Recognition of an EsaB/YukD family protein by a minibinder

A phenylalanine stands near the very end of the target, an EsaB/YukD family protein from Eubacteriales, on a strand that helps form a hydrophobic face. The 73-residue minibinder studied here began with a helix across that face and a strand paired with the edge of the target's sheet. All structures and outcomes described are model predictions, and none has been tested by experiment.

Target sequence: MMIVKVIFAEMNHAYDFKVDETQKVKQVATEMAEMIAEKEHLNLSKDPGMFLLCQQNRQSVFLPESTLADNQVSYGDTLFLV

Starting binder: NKIKIIGESDVKIDEQFRKNLRALYKEMPEKIKEIKKKSGGDEKAIAALIDFFKERLTEAVLDFFKKSPYKSQ

Backbone model:
């Protein structure tokens, strides 16, 4: 488990998530989008399965079949959910 | 263990980046509706269009990361 800050670009808001860095990014991004939508009582602009995770400091967009560990994400890193 | 939210904060994201994302988010469902009508719901055609939008989204994000770092407003 690790902690990351996730910027939800749609809302100008960030969320601190406790996540399993060994889970597939596709599943993690989907779950993050669903949890944010439920917490905020909002309708997502697109299907939760279409969200991507990205990292600005490495200028990378994570492959859906990769993991956070594969992308060398460290504790406390900031990610974008787009 | 299960993913969970443990905190939250406000951030300011570059408005041009948000506008670019919003344009893609608006265009995507409109184009998906059009391809569904034209193809009679062809699942391969729909999937290809979704992949194309994911590529465009990827390009927009990487361009923003290169040109306009998030940390400044």
């Amino acid at each position: 488990m690790m902690i990351v800050k996730v910027i939800f670009a749609e809302m100008n808001h960030a969320y601190d998530f406790k996540v399993d860095e060994t889970q597939k990014v596709k599943q993690v991004a989907t779950e993050m989008a669903e949890m944010i939508a439920e917490k905020e009582h909002l309708n997502l602009s697109k299907d939760p399965g279409m969200f991507l995770l990205c990292q600005q400091n490495r200028q990378s967009v994570f492959l859906p079949e990769s993991t956070l560990a594969d992308n060398q994400v460290s504790y406390g890193d900031t990610l974008f959910l787009v | 263990n299960k993913i969970k939210i443990i905190g939250e904060s406000d951030v300011k994201i570059d408005e041009q980046f948000r506008k670019n994302l919003r344009a893609l988010y608006k265009e995507m469902p409109e184009k998906i509706k059009e391809i569904k009508k034209k193809s009679g719901g062809d699942e391969k055609a729909i999937a290809a269009l979704i992949d194309f939008f994911k590529e465009r989204l990827t390009e927009a994000v990487l361009d923003f990361f290169k040109k306009s770092p998030y940390k400044s407003q």

Each round made several substitutions in the parent, the best binder up to that point, and compared the variant with it.

Round 1 introduced S9Y and K12N. Binder Ser9, in the strand, hydrogen-bonded through the backbone to target His13 and Ala14, while loop residue Lys12 only grazed target Asn12. Predicted binding was preserved in this mutant, and the parent stayed. The tyrosine kept the backbone bonds and added packing on Ala14. Strand pairing uses main-chain atoms, which probably explains the tolerance for so different a side chain.

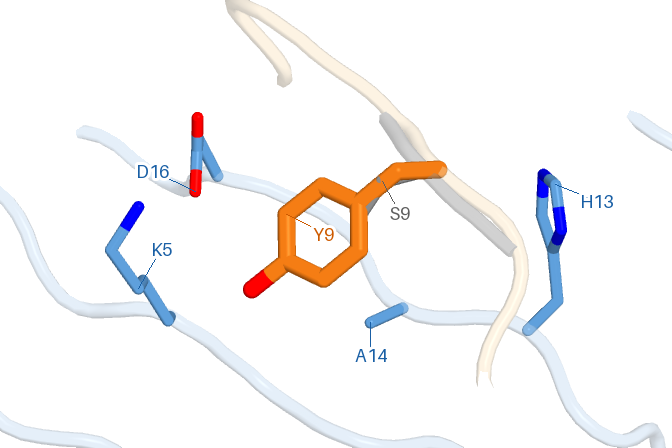
S9Y near target Lys5, His13, Ala14 and Asp16, with the old side chain gray, the new one orange and target residues blue. Only one of the repeated predictions is pictured each time, with dashes for its possible hydrogen bonds; the discussion ignores those that don't recur across predictions.

Round 2 combined K4I, I5V, K12I and V61R. In the binder's strand, Lys4 paired with target Lys18 and Ile5 packed on target Tyr15, Phe17 and Met35. Binder Lys12 was peripheral, and Val61, in the second helix, rested on target Cys54 and Val82. The variant was predicted to bind far worse and was discarded. No reliable complex emerged. A long, charged arginine on a hydrophobic patch is a plausible cause, though the other changes may have contributed.

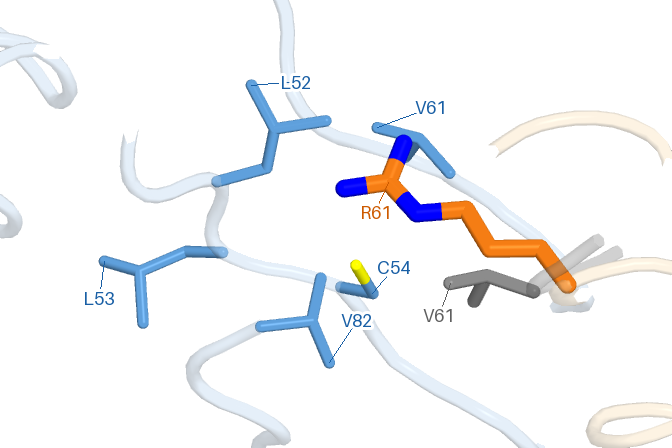
V61R, laid onto the parent's pose, near target Leu52, Cys54 and Val82.

Round 3 tried D10E, K12I, F65Y and P69V. Binder Asp10 hydrogen-bonded to target His13, Lys12 and Pro69 contributed little, and Phe65, in the second helix, packed on target Cys54, Gln55, Gln56, Gln59 and Phe80. Predicted binding moved steeply downward, and the parent was retained. Glu10 lost the bond to His13, and the new residues at 12 and 69 made only glancing contact. Tyr65 hydrogen-bonded to the target backbone at Gln55 and Gln56 but left Cys54, suggesting that its hydroxyl unseated the ring.

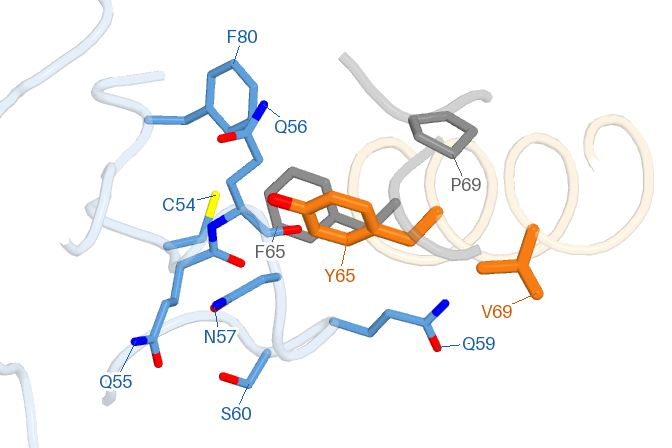
F65Y and P69V near target Cys54, Gln55, Gln56, Gln59 and Phe80.

Round 4 brought together S9Y, I13V, Y25R and L57F. Binder Ser9 paired with the target's strand, and Ile13 touched target Ile7, Ala9 and Asn12. Tyr25, in the first helix, lay on target Ser45 and Lys46, and Leu57, in the second, on target Leu52 and Val82. These substitutions made predicted binding stronger, and the variant became the parent.

Binder Arg25 formed a salt bridge with target Glu10, packed on Phe51 and hydrogen-bonded to the backbone of Met50 and Val82. Arginine can donate hydrogen bonds in several directions, which suits such a cluster of oxygen atoms. Binder Tyr9 reached target Lys5 and Asp16, whereas Val13 and Phe57 touched less than their predecessors. The arginine seemed the likeliest source of the gain, but it was not tested alone.

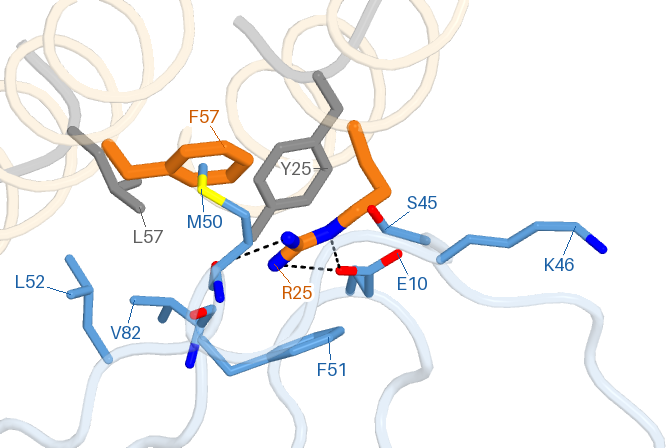
Y25R and L57F near target Glu10, Met50, Phe51, Leu52 and Val82.

Round 5 introduced D10I and P29D. Binder Asp10 bonded to target His13, and Pro29, in the first helix, had no lasting contact. Predicted binding stayed about level, so the parent stood. Ile10 packed on His13, nearby hydrogen bonds to that histidine disappeared, and Asp29 merely brushed target Ser45 and Met50. The polar contacts at His13 appeared replaceable.

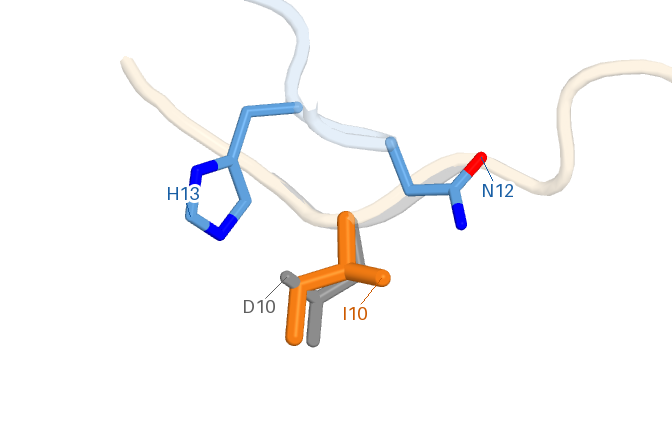
D10I beside target Asn12 and His13.

Round 6 paired K12N with K54F. Binder Lys12 skimmed target Asn12, and Lys54, in the second helix, packed on target Met50. The mutant's predicted binding was essentially preserved, and it was not adopted. Asn12 of the binder remained peripheral, while Phe54 settled on target Leu52 and Pro64, apparently trading one nonpolar contact for another of similar value.

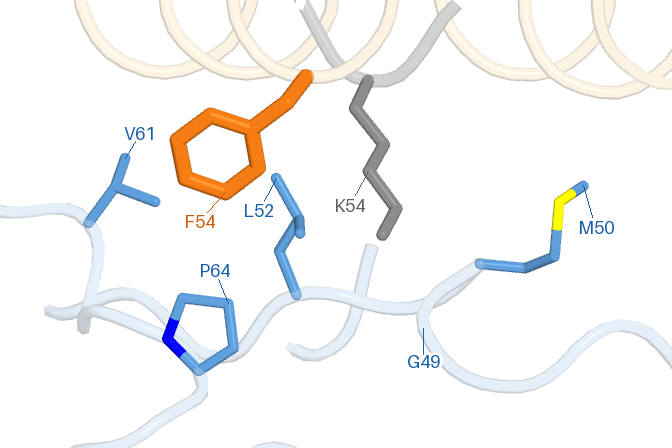
K54F among target Met50, Leu52 and Pro64.

Round 7 made D10Y and K71H, replacing the binder's aspartate at target His13 and a tail lysine that lightly touched target Gln56 and Asn57. The variant was predicted to bind no differently, leaving the parent in place. Tyr10 packed on target Asn12, and His71 only grazed Gln56. Hydrogen bonds to His13 were again lost at little apparent cost.

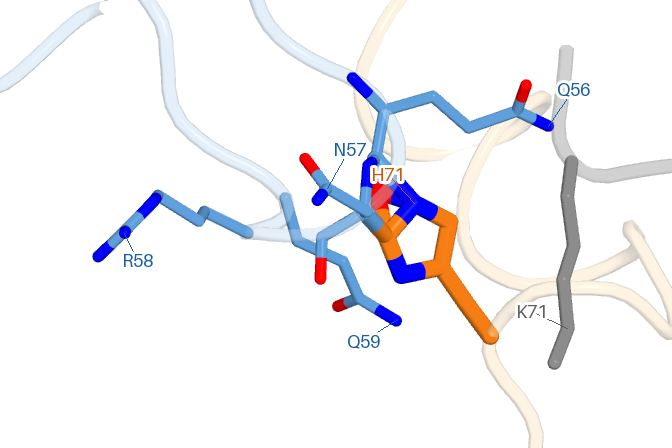
K71H near target Gln56 and Asn57, with the old binder laid onto the new pose.

Round 8 combined L21T and F65Y. Binder Leu21, in the first helix, packed on target Val82, and Phe65 lay against target Cys54, Phe80 and the neighboring glutamines. The predicted direction was downward, and the variant was dropped. Thr21 still touched Val82, but Tyr65 left both Cys54 and Phe80 and bonded to the target backbone at Gln55 and Ser60. As in round 3, new hydrogen bonds seemed a poor exchange for nonpolar packing, although the smaller, more polar threonine may share the blame.

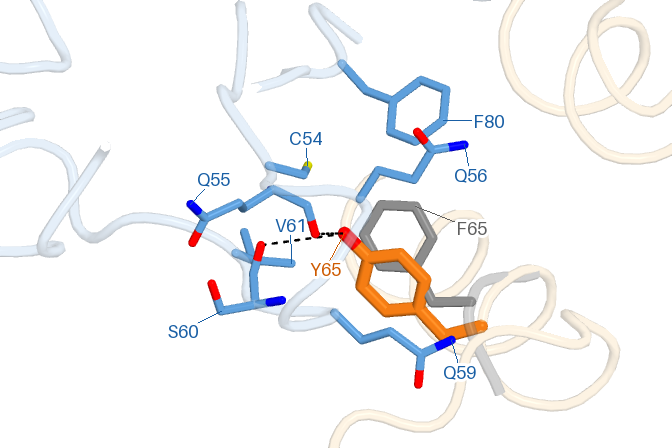
F65Y among target Cys54, Gln55, Gln59, Ser60 and Phe80.

Round 9 tested I3E and K71I. Binder Ile3 packed on target Phe17, Val19, Glu31, Met32 and Met35, whereas Lys71 hardly engaged the target. Together they made predicted binding no different, and the parent was kept. Glu3 retained only Val19 and sat near the like charge of Glu31. Ile71 packed on target Ile7 and Phe80, with a backbone bond to Gln56. A loss at one end of the binder may have cancelled a gain at the other.

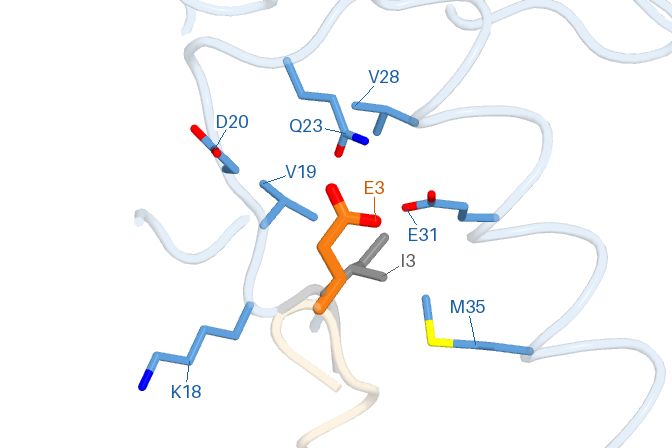
I3E near target Val19, Glu31 and Met35.

Round 10 introduced G7S and E8S in the strand. Binder Gly7 paired with target Asp16. Glu8 bonded to target His13, packed on Tyr15 and formed a salt bridge with Lys39, close to the like-charged Glu40. Predicted binding held steady, and the parent remained. Ser7 added a hydrogen bond to Asp16, and Ser8 kept only the Tyr15 contact. The salt bridge may have been worth little with Glu40 so near.

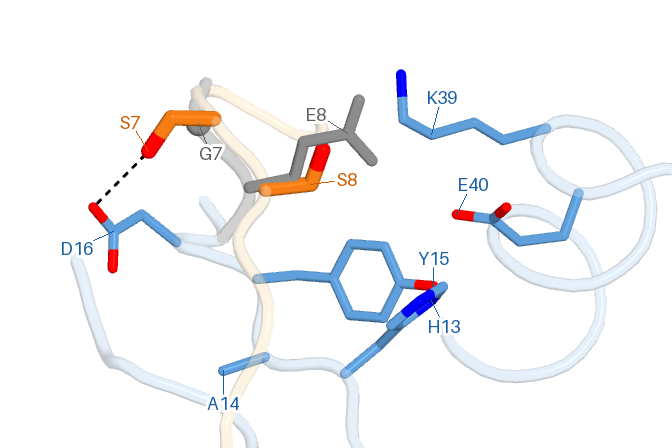
G7S and E8S near target His13, Tyr15, Asp16, Lys39 and Glu40.

Round 11 made K12Q, R25A, F53L and F64T. Binder Lys12 and Phe53 were marginal contacts, Arg25 bridged target Glu10 and nearby backbone, and Phe64 packed on target Phe80. Predicted binding was greatly diminished, and the mutant was set aside. Ala25 was too short to keep the arginine's bonds, and Gln12, Leu53 and Thr64 had no stable target contact. Losing the polar network and the aromatic contact together probably accounted for much of the fall.

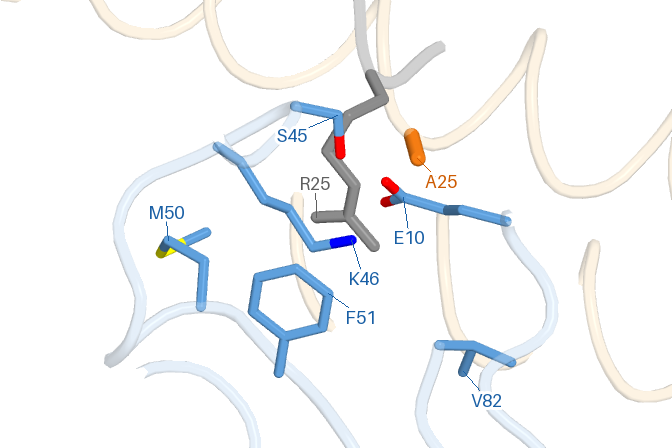
R25A near target Glu10, Met50, Phe51 and Val82.

Round 12 paired F64Y with Y70R. Binder Phe64 rested on target Phe80, while Tyr70, in the tail, had no persistent contact in this parent. The variant was expected to bind about equally well and was not carried forward. Tyr64 only brushed target Gln56 and Phe80, and Arg70 found no partner. Close packing at position 64 thus seemed dispensable, at least while a ring remained there.

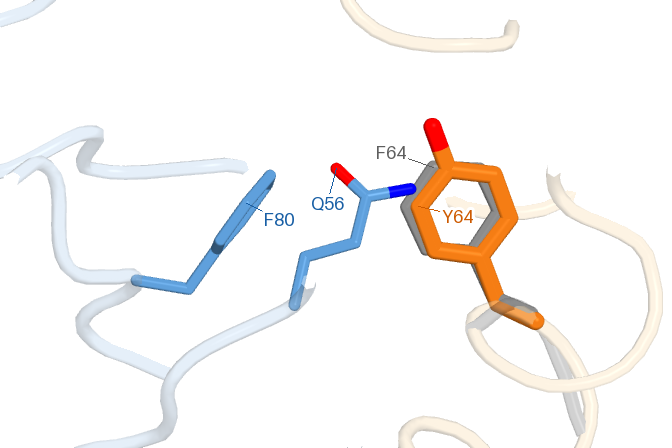
F64Y beside target Gln56 and Phe80.

Round 13 combined K4L and E8S, changing the binder residues that paired with target Lys18 and formed the salt bridge with target Lys39. Predicted binding showed no clear shift, and the parent stayed. Leu4 preserved the backbone bond, and Ser8 again packed on target Tyr15, further evidence that neither charge was needed.

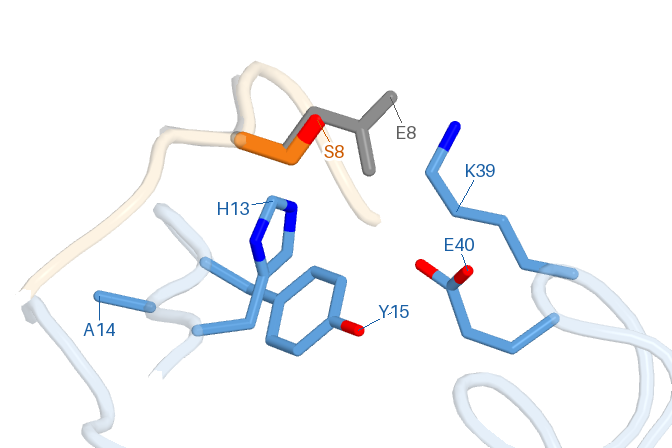
E8S near target His13, Tyr15, Lys39 and Glu40.

Round 14 tried I6W, Y9I, K12Y and Y70T. Binder Ile6 packed on target Ile3 and Asp16, Tyr9 covered target Lys5, Ala14 and Asp16, and Lys12 and Tyr70 did little. The set made predicted binding weaker and was discarded. Trp6 spread onto target Phe17 and Lys18, Ile9 kept only Ala14, Tyr12 stayed peripheral and Thr70 touched target Gln56. Binder Gly7 lost its backbone bond to Asp16, so the bulky tryptophan or the branched isoleucine may have disturbed the strand pairing.

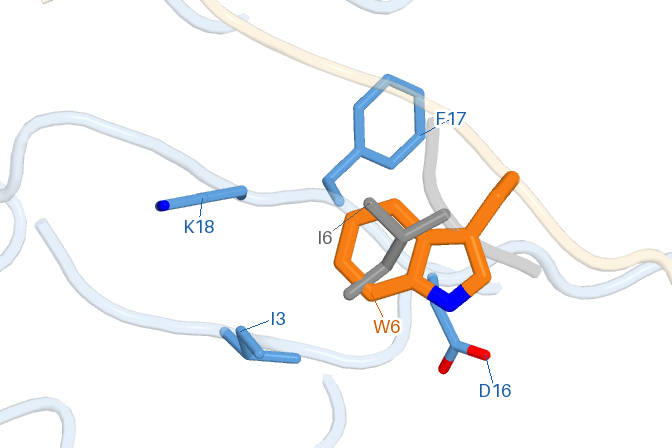
I6W over target Ile3, Asp16, Phe17 and Lys18.

Round 15 introduced E8A and I50Y. Binder Glu8 contacted target His13, Tyr15 and Lys39, and Ile50, in the second helix, packed on target Met50. Predicted binding stayed where it was, as did the parent. Ala8 still touched Tyr15, while Tyr50 kept the Met50 contact and hydrogen-bonded to target Asp47. The contacts do not show why that extra bond brought no net gain.

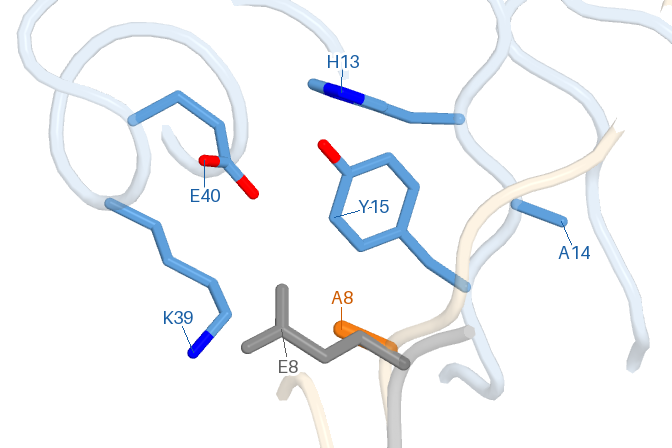
E8A near target His13, Tyr15 and Lys39.

Round 16 made Y9S, D10A, L21Q and R25M. Binder Tyr9 and Asp10 lay along the target's strand around His13 and Ala14, Leu21 touched target Val82, and Arg25 held target Glu10. Predicted binding was sharply diminished, and the mutant was dropped. It could not be placed on the target with confidence. Since serine at 9 and other residues at 10 had been tolerated, suspicion fell on the first helix, where methionine could not supply arginine's bonds and glutamine replaced a hydrophobic contact.

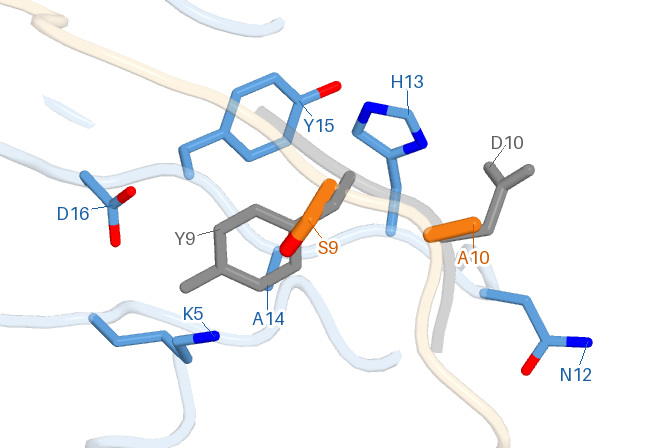
Y9S and D10A near target Lys5, His13, Ala14 and Asp16.

Round 17 paired Y70I and K71I in the tail, where binder Tyr70 had no lasting contact and Lys71 grazed target Gln56 and Asn57. The variant was predicted to bind better and became the parent. Ile70 packed on Gln56 and Asn57, Ile71 packed on target Ile7 and Phe80, and the backbones of binder Pro69 and Ile71 bonded to Gln56. A loose tail had apparently settled onto hydrophobic surface. Ile71 had made the same contacts in round 9, this time with binder Ile3 intact, but neither substitution was isolated.

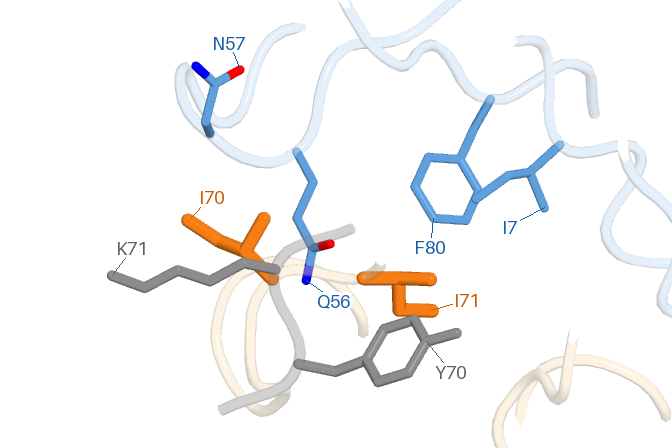
Y70I and K71I near target Ile7, Gln56, Asn57 and Phe80, with the old binder laid onto the new pose.

Round 18 combined I3E, I6P, R22K and V61T. Binder Ile3 occupied the patch around target Phe17 and Met35, Ile6 paired with target Asp16, Arg22 touched target Glu10, and Val61 packed on target Cys54 and Val82. The predicted direction was steeply downward, and the parent was retained. No dependable pose was found. Proline lacks the amide hydrogen used in strand pairing, and two hydrophobic contacts had turned polar, so several causes were plausible.

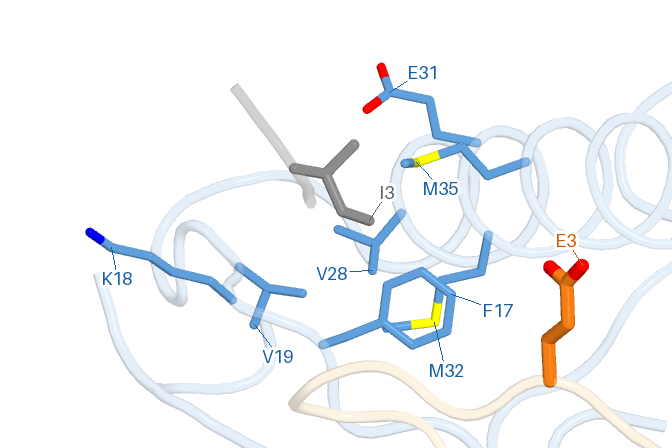
I3E, laid onto the parent's pose, near target Phe17, Val19, Glu31, Met32 and Met35.

The best design was that of round 17, carrying S9Y, I13V, Y25R, L57F, Y70I and K71I. It was predicted to bind far better than the starting binder, with a confidently modelled interface.

Final binder: NKIKIIGEYDVKVDEQFRKNLRALRKEMPEKIKEIKKKSGGDEKAIAALIDFFKERFTEAVLDFFKKSPIISQ

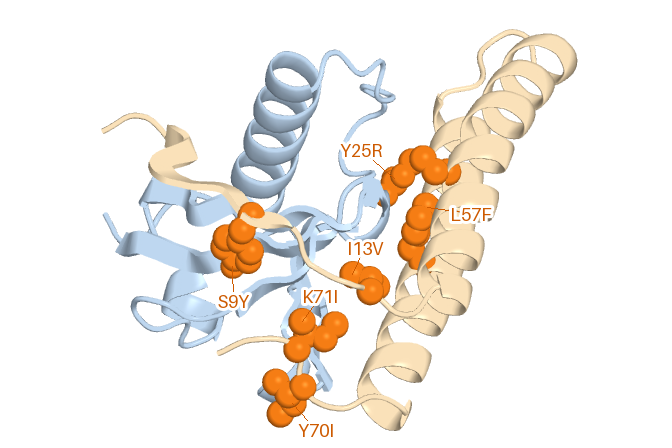
The final complex, with the target pale blue, the binder pale orange and the side chains that differ from the start as orange spheres.

For this target, the predictions favor a binder strand whose backbone pairs with target Asn12 through Lys18, with hydrophobic residues at binder positions 3 and 5 covering target Phe17 and Met35. In the helices they favor arginine at 25 for target Glu10 and the nearby backbone, leucine at 21 and valine at 61 against target Val82, an aromatic ring at 64, and phenylalanine at 65 on target Cys54 and Phe80. In the tail they favor isoleucines at 70 and 71, lying over target Gln56, Ile7 and Phe80.

Binder positions 4, 8, 10 and 54 appeared permissive. The changes to avoid, with the caution that each was seen only alongside others, are proline or tryptophan at 6, polar residues at 21 or 61, tyrosine at 65, and alanine or methionine in place of Arg25.